An arginine on a surface helix offers a binder two things at once: a charged tip to pair with and a long aliphatic stem to lean on. Such a residue sits in the site studied here, on a bacterial GNAT family N-acetyltransferase, and the binder is a nanobody of 119 residues. Every structure and every statement about binding that follows comes from computation, with nothing measured.

Target sequence: MKQYRIDELRPKDHEEIKAYFEERFGSSQMEGVYWIPLDPDLLDEVQAAHAECQPFYFAVVLQPTTISFEFLIRTRNRVRCDCIRYANDAQRDSIIHFADSIFETLKILT

Starting nanobody: QVQLVESGGGLVQPGGSLRLSCAASGSVFGLVAEGWYRQAPGEQRESVASMNMNGQTTYADSVKGRFTISRDNAKNTVALQMNSLKPEDTAVYYCHAEGLRRLRFVDYWGQGTQVTVSS

Co-folded model of the target and the binder:
Amino acid sequence: MKQYRIDELRPKDHEEIKAYFEERFGSSQMEGVYWIPLDPDLLDEVQAAHAECQPFYFAVVLQPTTISFEFLIRTRNRVRCDCIRYANDAQRDSIIHFADSIFETLKILT
Amino acid sequence: QVQLVESGGGLVQPGGSLRLSCAASGSVFGLVAEGWYRQAPGEQRESVASMNMNGQTTYADSVKGRFTISRDNAKNTVALQMNSLKPEDTAVYYCHAEGLRRLRFVDYWGQGTQVTVSS
């Protein structure tokens, strides 16, 4: 599974999500893309050993009617590295809980 | 964990100034917002000022123009400059931080520092 995706966002849902992410993670250089950092104790063994690549991130992609939480875990310090890989089970569960907690807070129907 | 310690409170005359400081220690990774709340006796705790990771600030209407929040990232400190103080500003001031720990939102609070504005 490469992403956790929610379709059919209403315009007010999109506006609330955008405000929520901008207030906490700032505006991204790419419109609709937010980089969410993983704290060090959530990293896998390869990622934890790659100190120069840290911090690691996943992307949230917000479009007018959709939001995707991408499971590709990557560094912003390198384009290619063995530490760039899809989330393991613990990381994936944490990303889904992160998404669901935001939807609950904003009262978004999923 | 993040520990927050406030300093700089005290007694001041109306129209005076104080500067509060909040030192953050421990694992500061994942902090997404820092700020100040206050609570007067018999009242609920209210937001005074906040700053996100991009340095964008928000102020309560009652303090706008008089209070300024600032951050020193090298020292992991957040300060509140309080000018033109009024008796209504008398309260315990709390440092606050919101963070992500294992992708869950967590609130951290300091112990508070008393500010008293009185003749």
């Amino acid at each position: 599974m490469k992403q956790y995706r929610i379709d059919e966002l209403r315009p007010k849902d999109h506006e609330e999500i955008k405000a929520y992410f901008e207030e906490r993670f700032g505006s991204s250089q790419m419109e609709g893309v937010y980089w969410i950092p993983l704290d060090p104790d959530l990293l896998d063994e390869v990622q934890a050993a790659h100190a120069e690549c840290q911090p690691f991130y996943f992307a949230v992609v917000l479009q007018p009617t959709t939001i995707s939480f991408e499971f590709l875990i990557r560094t912003r310090n390198r384009v290619r590295c063995d530490c760039i890989r899809y989330a393991n089970d613990a990381q994936r569960d944490s990303i889904i809980h992160f998404a669901d907690s935001i939807f609950e807070t904003l009262k978004i129907l999923t | 964990q993040v520990q927050l310690v406030e300093s700089g409170g005290g007694l001041v005359q109306p129209g005076g100034s104080l500067r509060l400081s909040c030192a953050a220690s421990g694992s500061v990774f994942g902090l997404v917002a820092e700020g100040w709340y206050r609570q007067a006796p018999g009242e609920q705790r209210e937001s005074v000022a906040s700053m996100n990771m991009n340095g964008q600030t928000t102020y309560a209407d009652s303090v706008k123009g008089r209070f300024t929040i600032s951050r020193d990232n090298a020292k992991n400190t957040v300060a509140l400059q309080m000018n033109s103080l009024k008796p209504e500003d008398t309260a315990v001031y709390y440092c606050h931080a919101e963070g992500l720990r294992r992708l869950r939102f967590v609130d951290y609070w300091g112990q508070g520092t008393q500010v008293t504005v009185s003749s």

Residues are numbered sequentially along each chain, without an antibody numbering scheme. The arginine is the target's Arg24, which in the starting model forms a salt bridge with the nanobody's Glu98 and also touches its Val32 and Phe105. CDR3 makes most of the contacts, with CDR1 and CDR2 alongside. Each variant is compared with the parent sequence, meaning the best design up to that point.

With N54S, predicted binding stays put. The CDR2 asparagine rests on Gly26 in a target loop, whereas the shorter serine only grazes Phe25, Gly26 and Ser27. Nearby, the binder's Asn52 gains contact with the target's Glu23, perhaps offsetting the loss. The parent keeps its asparagine.

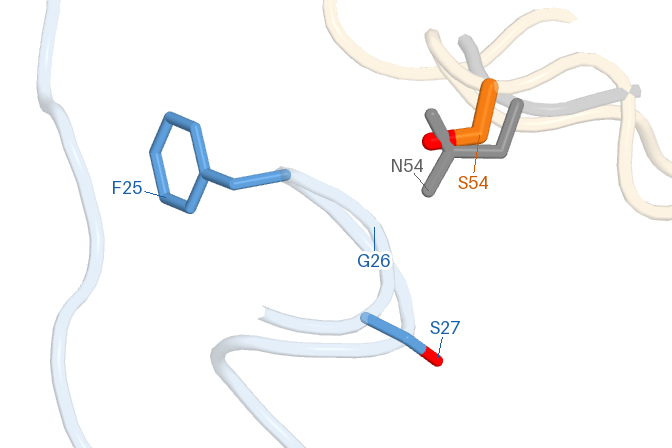
N54S beside the target's Phe25, Gly26 and Ser27, with the old side chain in gray, the new one in orange and target residues in blue. The close-ups each come from a single predicted structure, whose polar contacts are dashed; the text counts only contacts that most of the models share.

Swapping in L100V is expected to leave a much weaker binder. In CDR3, Leu100 lies against two target aromatics, Phe25 and Phe98, and with valine no reliable complex emerges. Valine is just as nonpolar but one carbon shorter and branched next to the backbone, so it probably cannot reach both rings. Leucine stays.

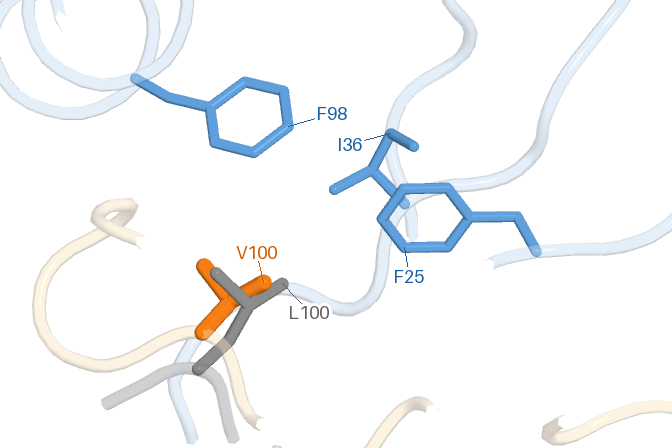
L100V with the target's Phe25, Ile36 and Phe98.

Next to the parent sequence, the V32F variant binds worse in the prediction. Val32 of CDR1 touches the target's Arg24 and Phe25, while phenylalanine keeps only Arg24. The binder's Phe105 also loses both of those partners, which suggests that the added ring crowds a closely fitted patch. The mutation is dropped.

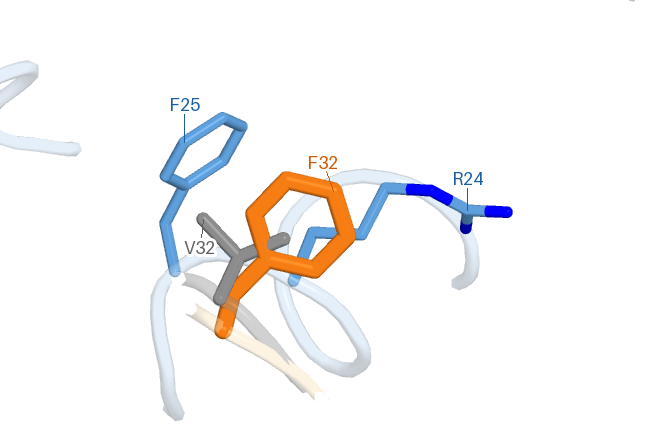
V32F with the target's Arg24 and Phe25.

For L103R, predicted binding falls sharply. Leu103 of CDR3 sits in a largely nonpolar pocket formed by the target's Leu42, Phe58, Ser94, Ile95 and Phe98. The arginine variant has no dependable bound structure, plausibly because a long, charged side chain suits neither the space nor its lining. It is discarded.

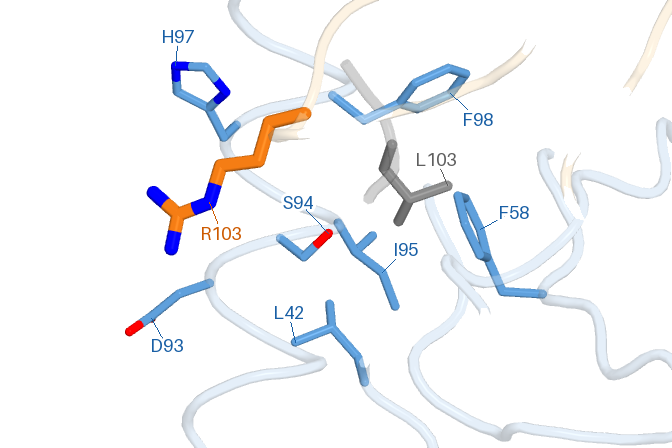
L103R among target residues including Leu42, Phe58, Ile95 and Phe98.

Introducing L103I should also give a much weaker binder. Isoleucine has the same atoms as leucine, yet the model can no longer place the nanobody with confidence. Moving the branch toward the backbone changes the shape presented to the target's Leu42, Phe58 and Phe98, so hydrophobicity alone seems insufficient. Leucine is retained.

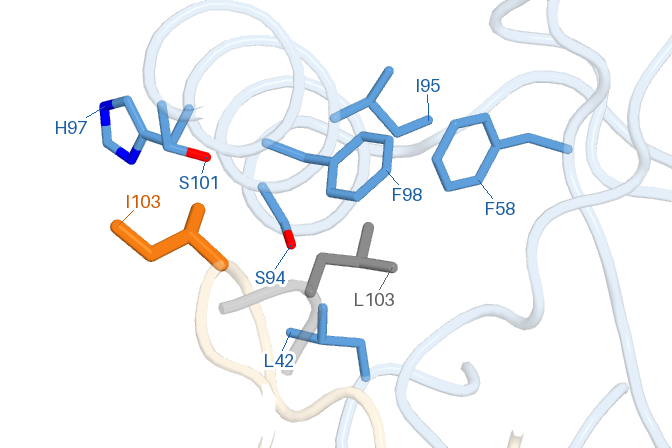
L103I among target residues including Leu42, Phe58, Ile95 and Phe98.

The F105W variant is predicted to bind about as well as the parent. Phe105 of CDR3 spans the target's Tyr20, Arg24, Phe25, Phe98 and Ile102. Tryptophan keeps the first three and adds a hydrogen bond to Tyr20. Elsewhere, the binder's Met53 meets the target's Arg24 and its Asn54 bonds to the Ser27 backbone, but its Glu98 loses the salt bridge. Gains and losses appear to cancel, and phenylalanine remains.

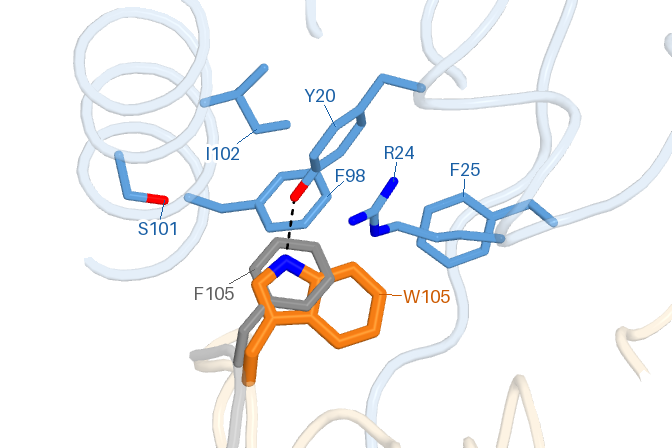
F105W with target residues including Tyr20, Arg24, Phe25 and Phe98.

L103Y sends predicted binding steeply down. Leucine's packing against the target's Leu42, Phe58, Ile95 and Phe98 gives way to a complex too uncertain to interpret. A rigid ring tipped with a hydroxyl is likely too large and too polar for this pocket, and the variant is set aside.

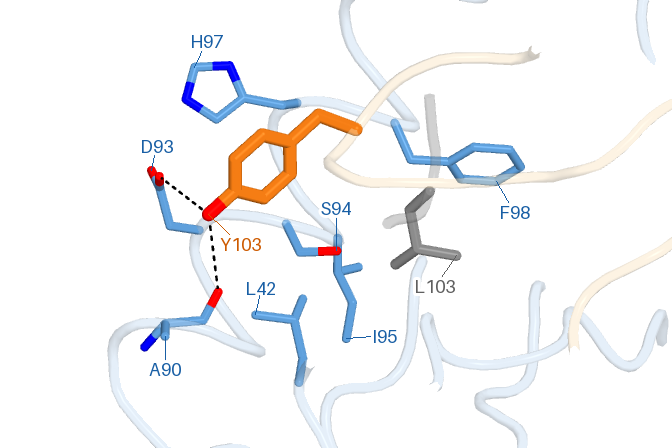
L103Y with target residues including Leu42, Ser94, Ile95 and Phe98.

Substituting E98M leaves a weaker binder in the model. The CDR3 glutamate both lies along the target's Arg24 and pairs with its charge, whereas neutral methionine hardly reaches it. The binder's Val32 also slips off Arg24 and its Phe105 off the target's Ile102, although its Arg102 gains contact with Leu42. The salt bridge may help hold the surrounding packing in register, and glutamate is kept.

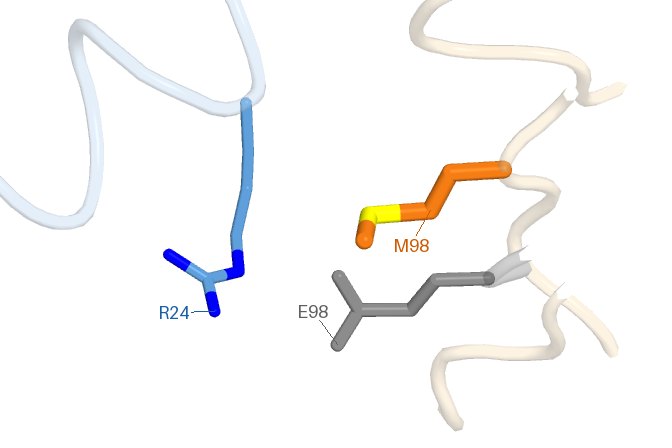
E98M beside the target's Arg24.

Compared with the parent, the L103E variant is computed to bind far worse. No trustworthy pose replaces the one in which leucine fills the pocket. Burying a carboxylate among the target's Leu42, Phe58 and Phe98 would mean stripping away its water with little in return, a likely reason for the result. The parent is unchanged.

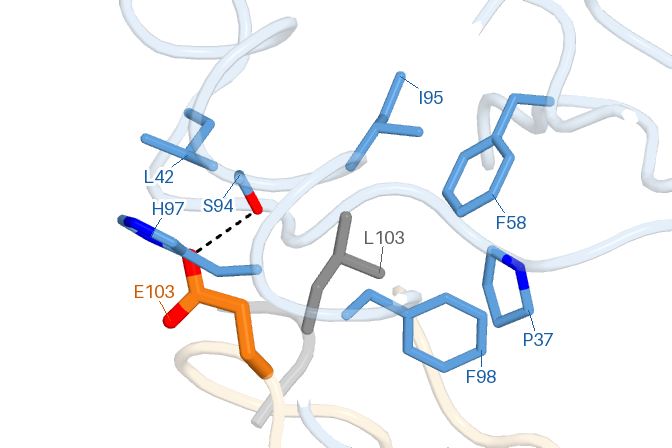
L103E among target residues including Leu42, Phe58, Ile95 and Phe98.

With R102G, predicted binding goes up. This CDR3 arginine forms a salt bridge with the target's Asp41 and a hydrogen bond to that residue's backbone, while its own backbone bonds to Asp39. Glycine keeps only the Asp39 bond, and the binder's Arg101 loses its Asp41 salt bridge too. The contacts do not explain the gain, though glycine may let the loop turn more easily beside Leu103. This variant becomes the parent sequence.

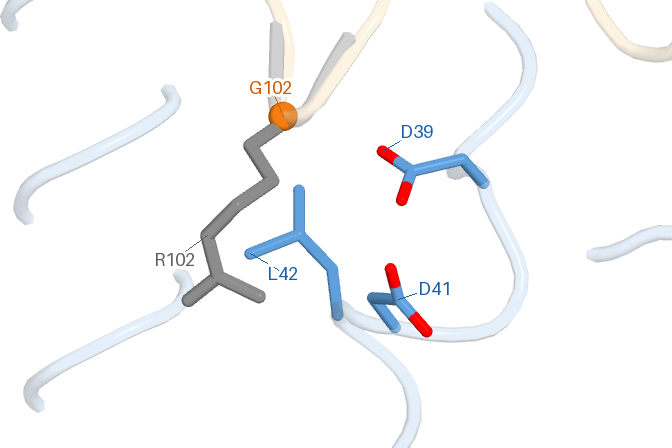
R102G with the target's Asp39, Asp41 and Leu42.

Swapping L103Y into this new parent is expected to produce a much weaker binder. Leucine still contacts the same target residues, from Leu42 to Phe98, and tyrosine again yields no credible complex. The neighboring glycine evidently does not make room for the ring, so leucine stays.

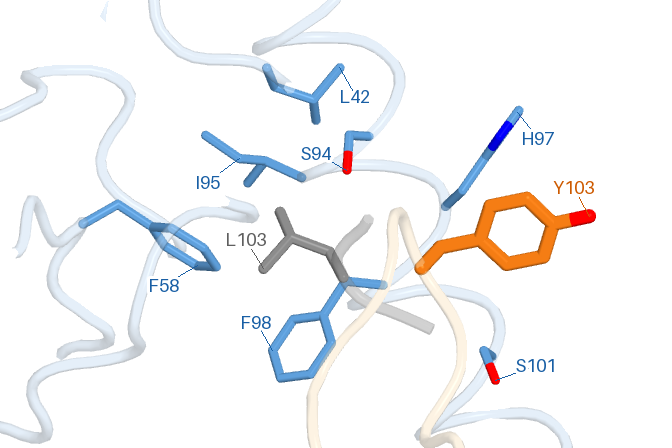
L103Y with target residues including Leu42, Phe58, His97 and Phe98.

Against the parent, the F29H variant binds worse in the model. Phe29 of CDR1 covers the target's Leu38, Asp39, Pro40 and Pro55, but histidine touches only Pro40, and the binder's Val32 loses Arg24. Prolines stack well on aromatic faces, and the smaller, more polar imidazole is probably a poorer cover for this patch. Phenylalanine is retained.

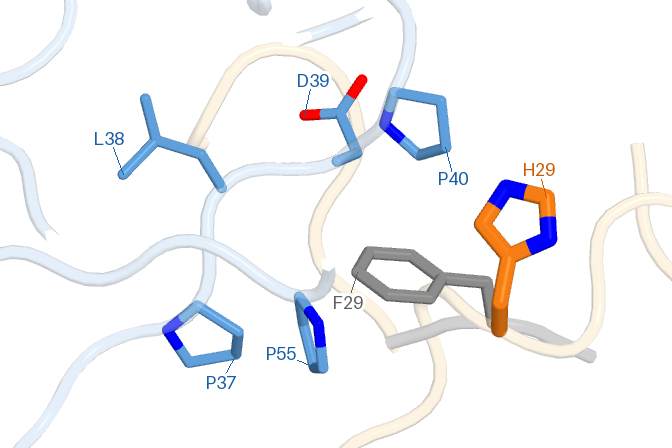
F29H with the target's Pro37, Leu38, Asp39, Pro40 and Pro55.

For L103F, predicted binding drops a long way. Phenylalanine lacks tyrosine's hydroxyl, yet it too gives no convincing pose where leucine nestles between the target's Leu42, Phe58 and Phe98. Taken with the other replacements here, this points to a pocket that selects for size and shape as well as nonpolar character. The mutation is not kept.

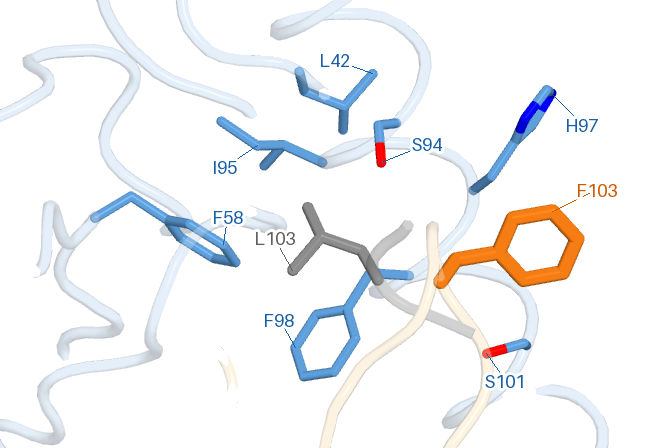
L103F among target residues including Leu42, Phe58, Ile95 and Phe98.

Putting in Q56L should leave a far weaker binder. In this parent, Gln56 of CDR2 hydrogen bonds to the backbone of the target's Ser27. Leucine cannot do so and merely brushes Glu22. The binder's Met53 also loses its backbone bond to Arg24 and its contact with Pro37, and its Asn54 leaves Gly26. The polar link seems to steady much of CDR2, and the parent stands.

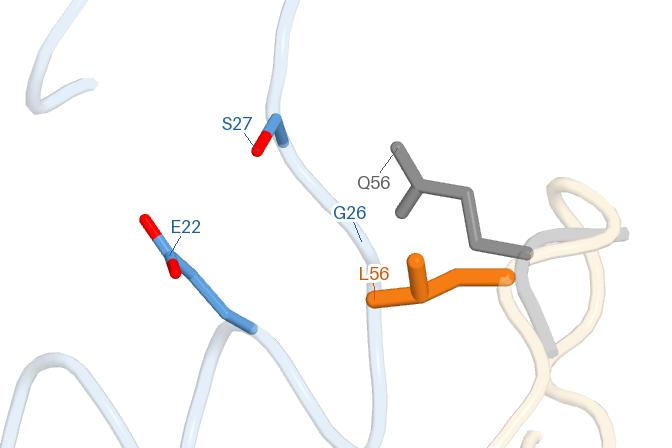
Q56L with the target's Glu22, Gly26 and Ser27.

Relative to the parent, the R104Y variant is predicted to bind much worse. Arg104 of CDR3 lies against the target's His97 and hydrogen bonds to it, while tyrosine leaves the whole pose in doubt. Arginine's flexible reach may permit a pairing that a stiff ring cannot reproduce. It remains in place.

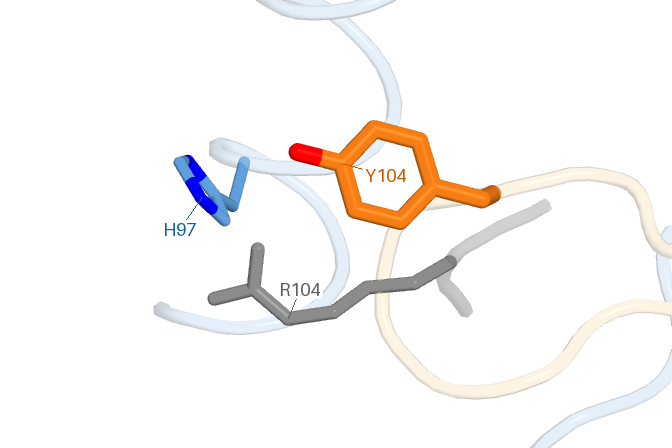
R104Y beside the target's His97.

Q56E raises predicted binding. Glutamate keeps glutamine's hydrogen bond to the target's Ser27 backbone, adds one to the serine side chain, and settles against Gly26 and Ser27. The binder's Asn54 gives up a bond to the Phe25 backbone. A carboxylate can accept from both an amide and a hydroxyl, which probably explains why it suits a spot where leucine does not. The mutation joins R102G in the parent sequence.

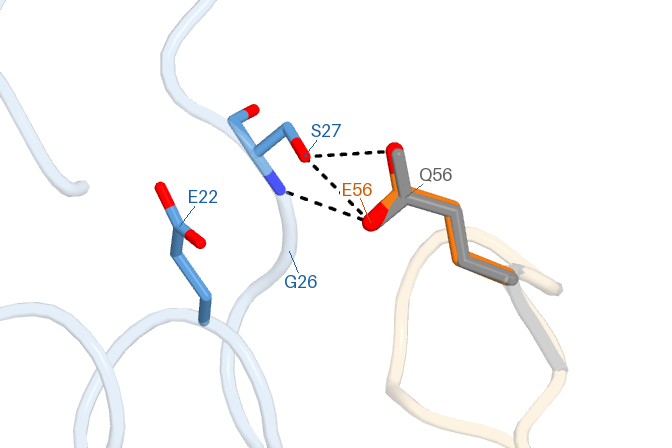
Q56E with the target's Glu22, Gly26 and Ser27.

Swapping in N52Y makes for a much weaker binder by prediction. Asn52 of CDR2 now hydrogen bonds to the backbone of the target's Glu22 and touches Arg24. With tyrosine, the model finds no secure arrangement, presumably because the ring is too bulky for so close an approach to the helix. Asparagine stays.

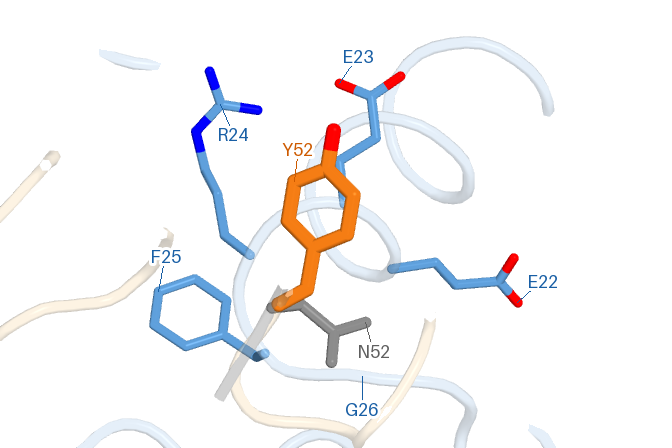
N52Y, laid onto the earlier design's pose, with the target's Glu22, Glu23, Arg24, Phe25 and Gly26.

Next to the parent sequence, the A33R variant is computed to bind better. Ala33 of CDR1 scarcely reaches the target's Glu23. Arginine extends along both Glu23 and Arg24 and forms a salt bridge with the glutamate. This brings it near the like charge of Arg24, but the new pairing and packing appear to outweigh the repulsion. The mutation is carried forward.

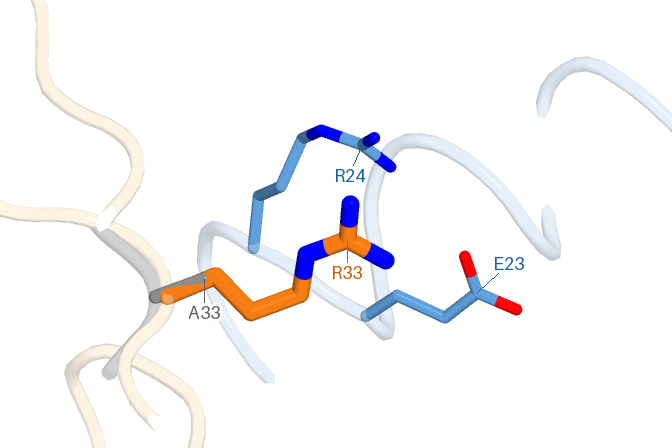
A33R with the target's Glu23 and Arg24.

The best design overall is A33R/Q56E/R102G. It is predicted to bind far better than the starting nanobody, and its interface is modelled with confidence.

Final nanobody: QVQLVESGGGLVQPGGSLRLSCAASGSVFGLVREGWYRQAPGEQRESVASMNMNGETTYADSVKGRFTISRDNAKNTVALQMNSLKPEDTAVYYCHAEGLRGLRFVDYWGQGTQVTVSS

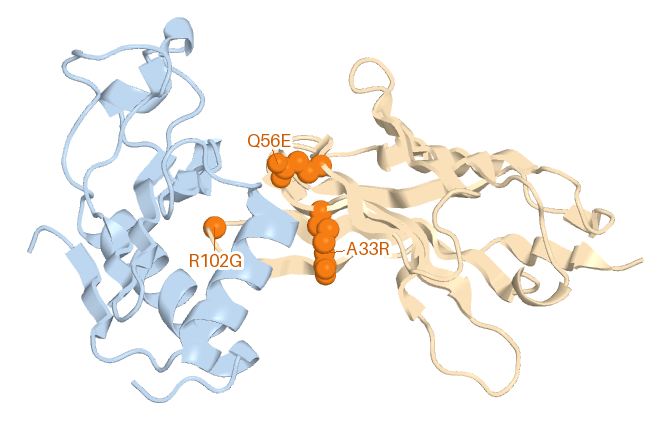
The whole final complex, with the target in pale blue, the binder in pale orange and the side chains that differ from the start as orange spheres.

For this target, the predictions favor a closely fitted nonpolar core. Binder position 103 calls for leucine in the pocket around the target's Leu42, Phe58 and Phe98, and position 100 for leucine against Phe25 and Phe98. Position 105 accepts either phenylalanine or tryptophan. Position 29 prefers phenylalanine over the target's prolines, and position 32 a compact valine.

Around that core, they favor specific polar partners on the binder: Glu98 for the target's Arg24, Arg33 for Glu23, Glu56 for Ser27, Arg104 for His97 and Asn52 for the Glu22 backbone. Position 54 tolerates asparagine or serine, and position 102 does better as glycine, even without the salt bridges to the target's Asp41. The changes they disfavor are charges or rings at 103, branching next to the backbone at 100 or 103, bulky aromatics at 32, 52 or 104, histidine at 29, and nonpolar replacements at 56 or 98.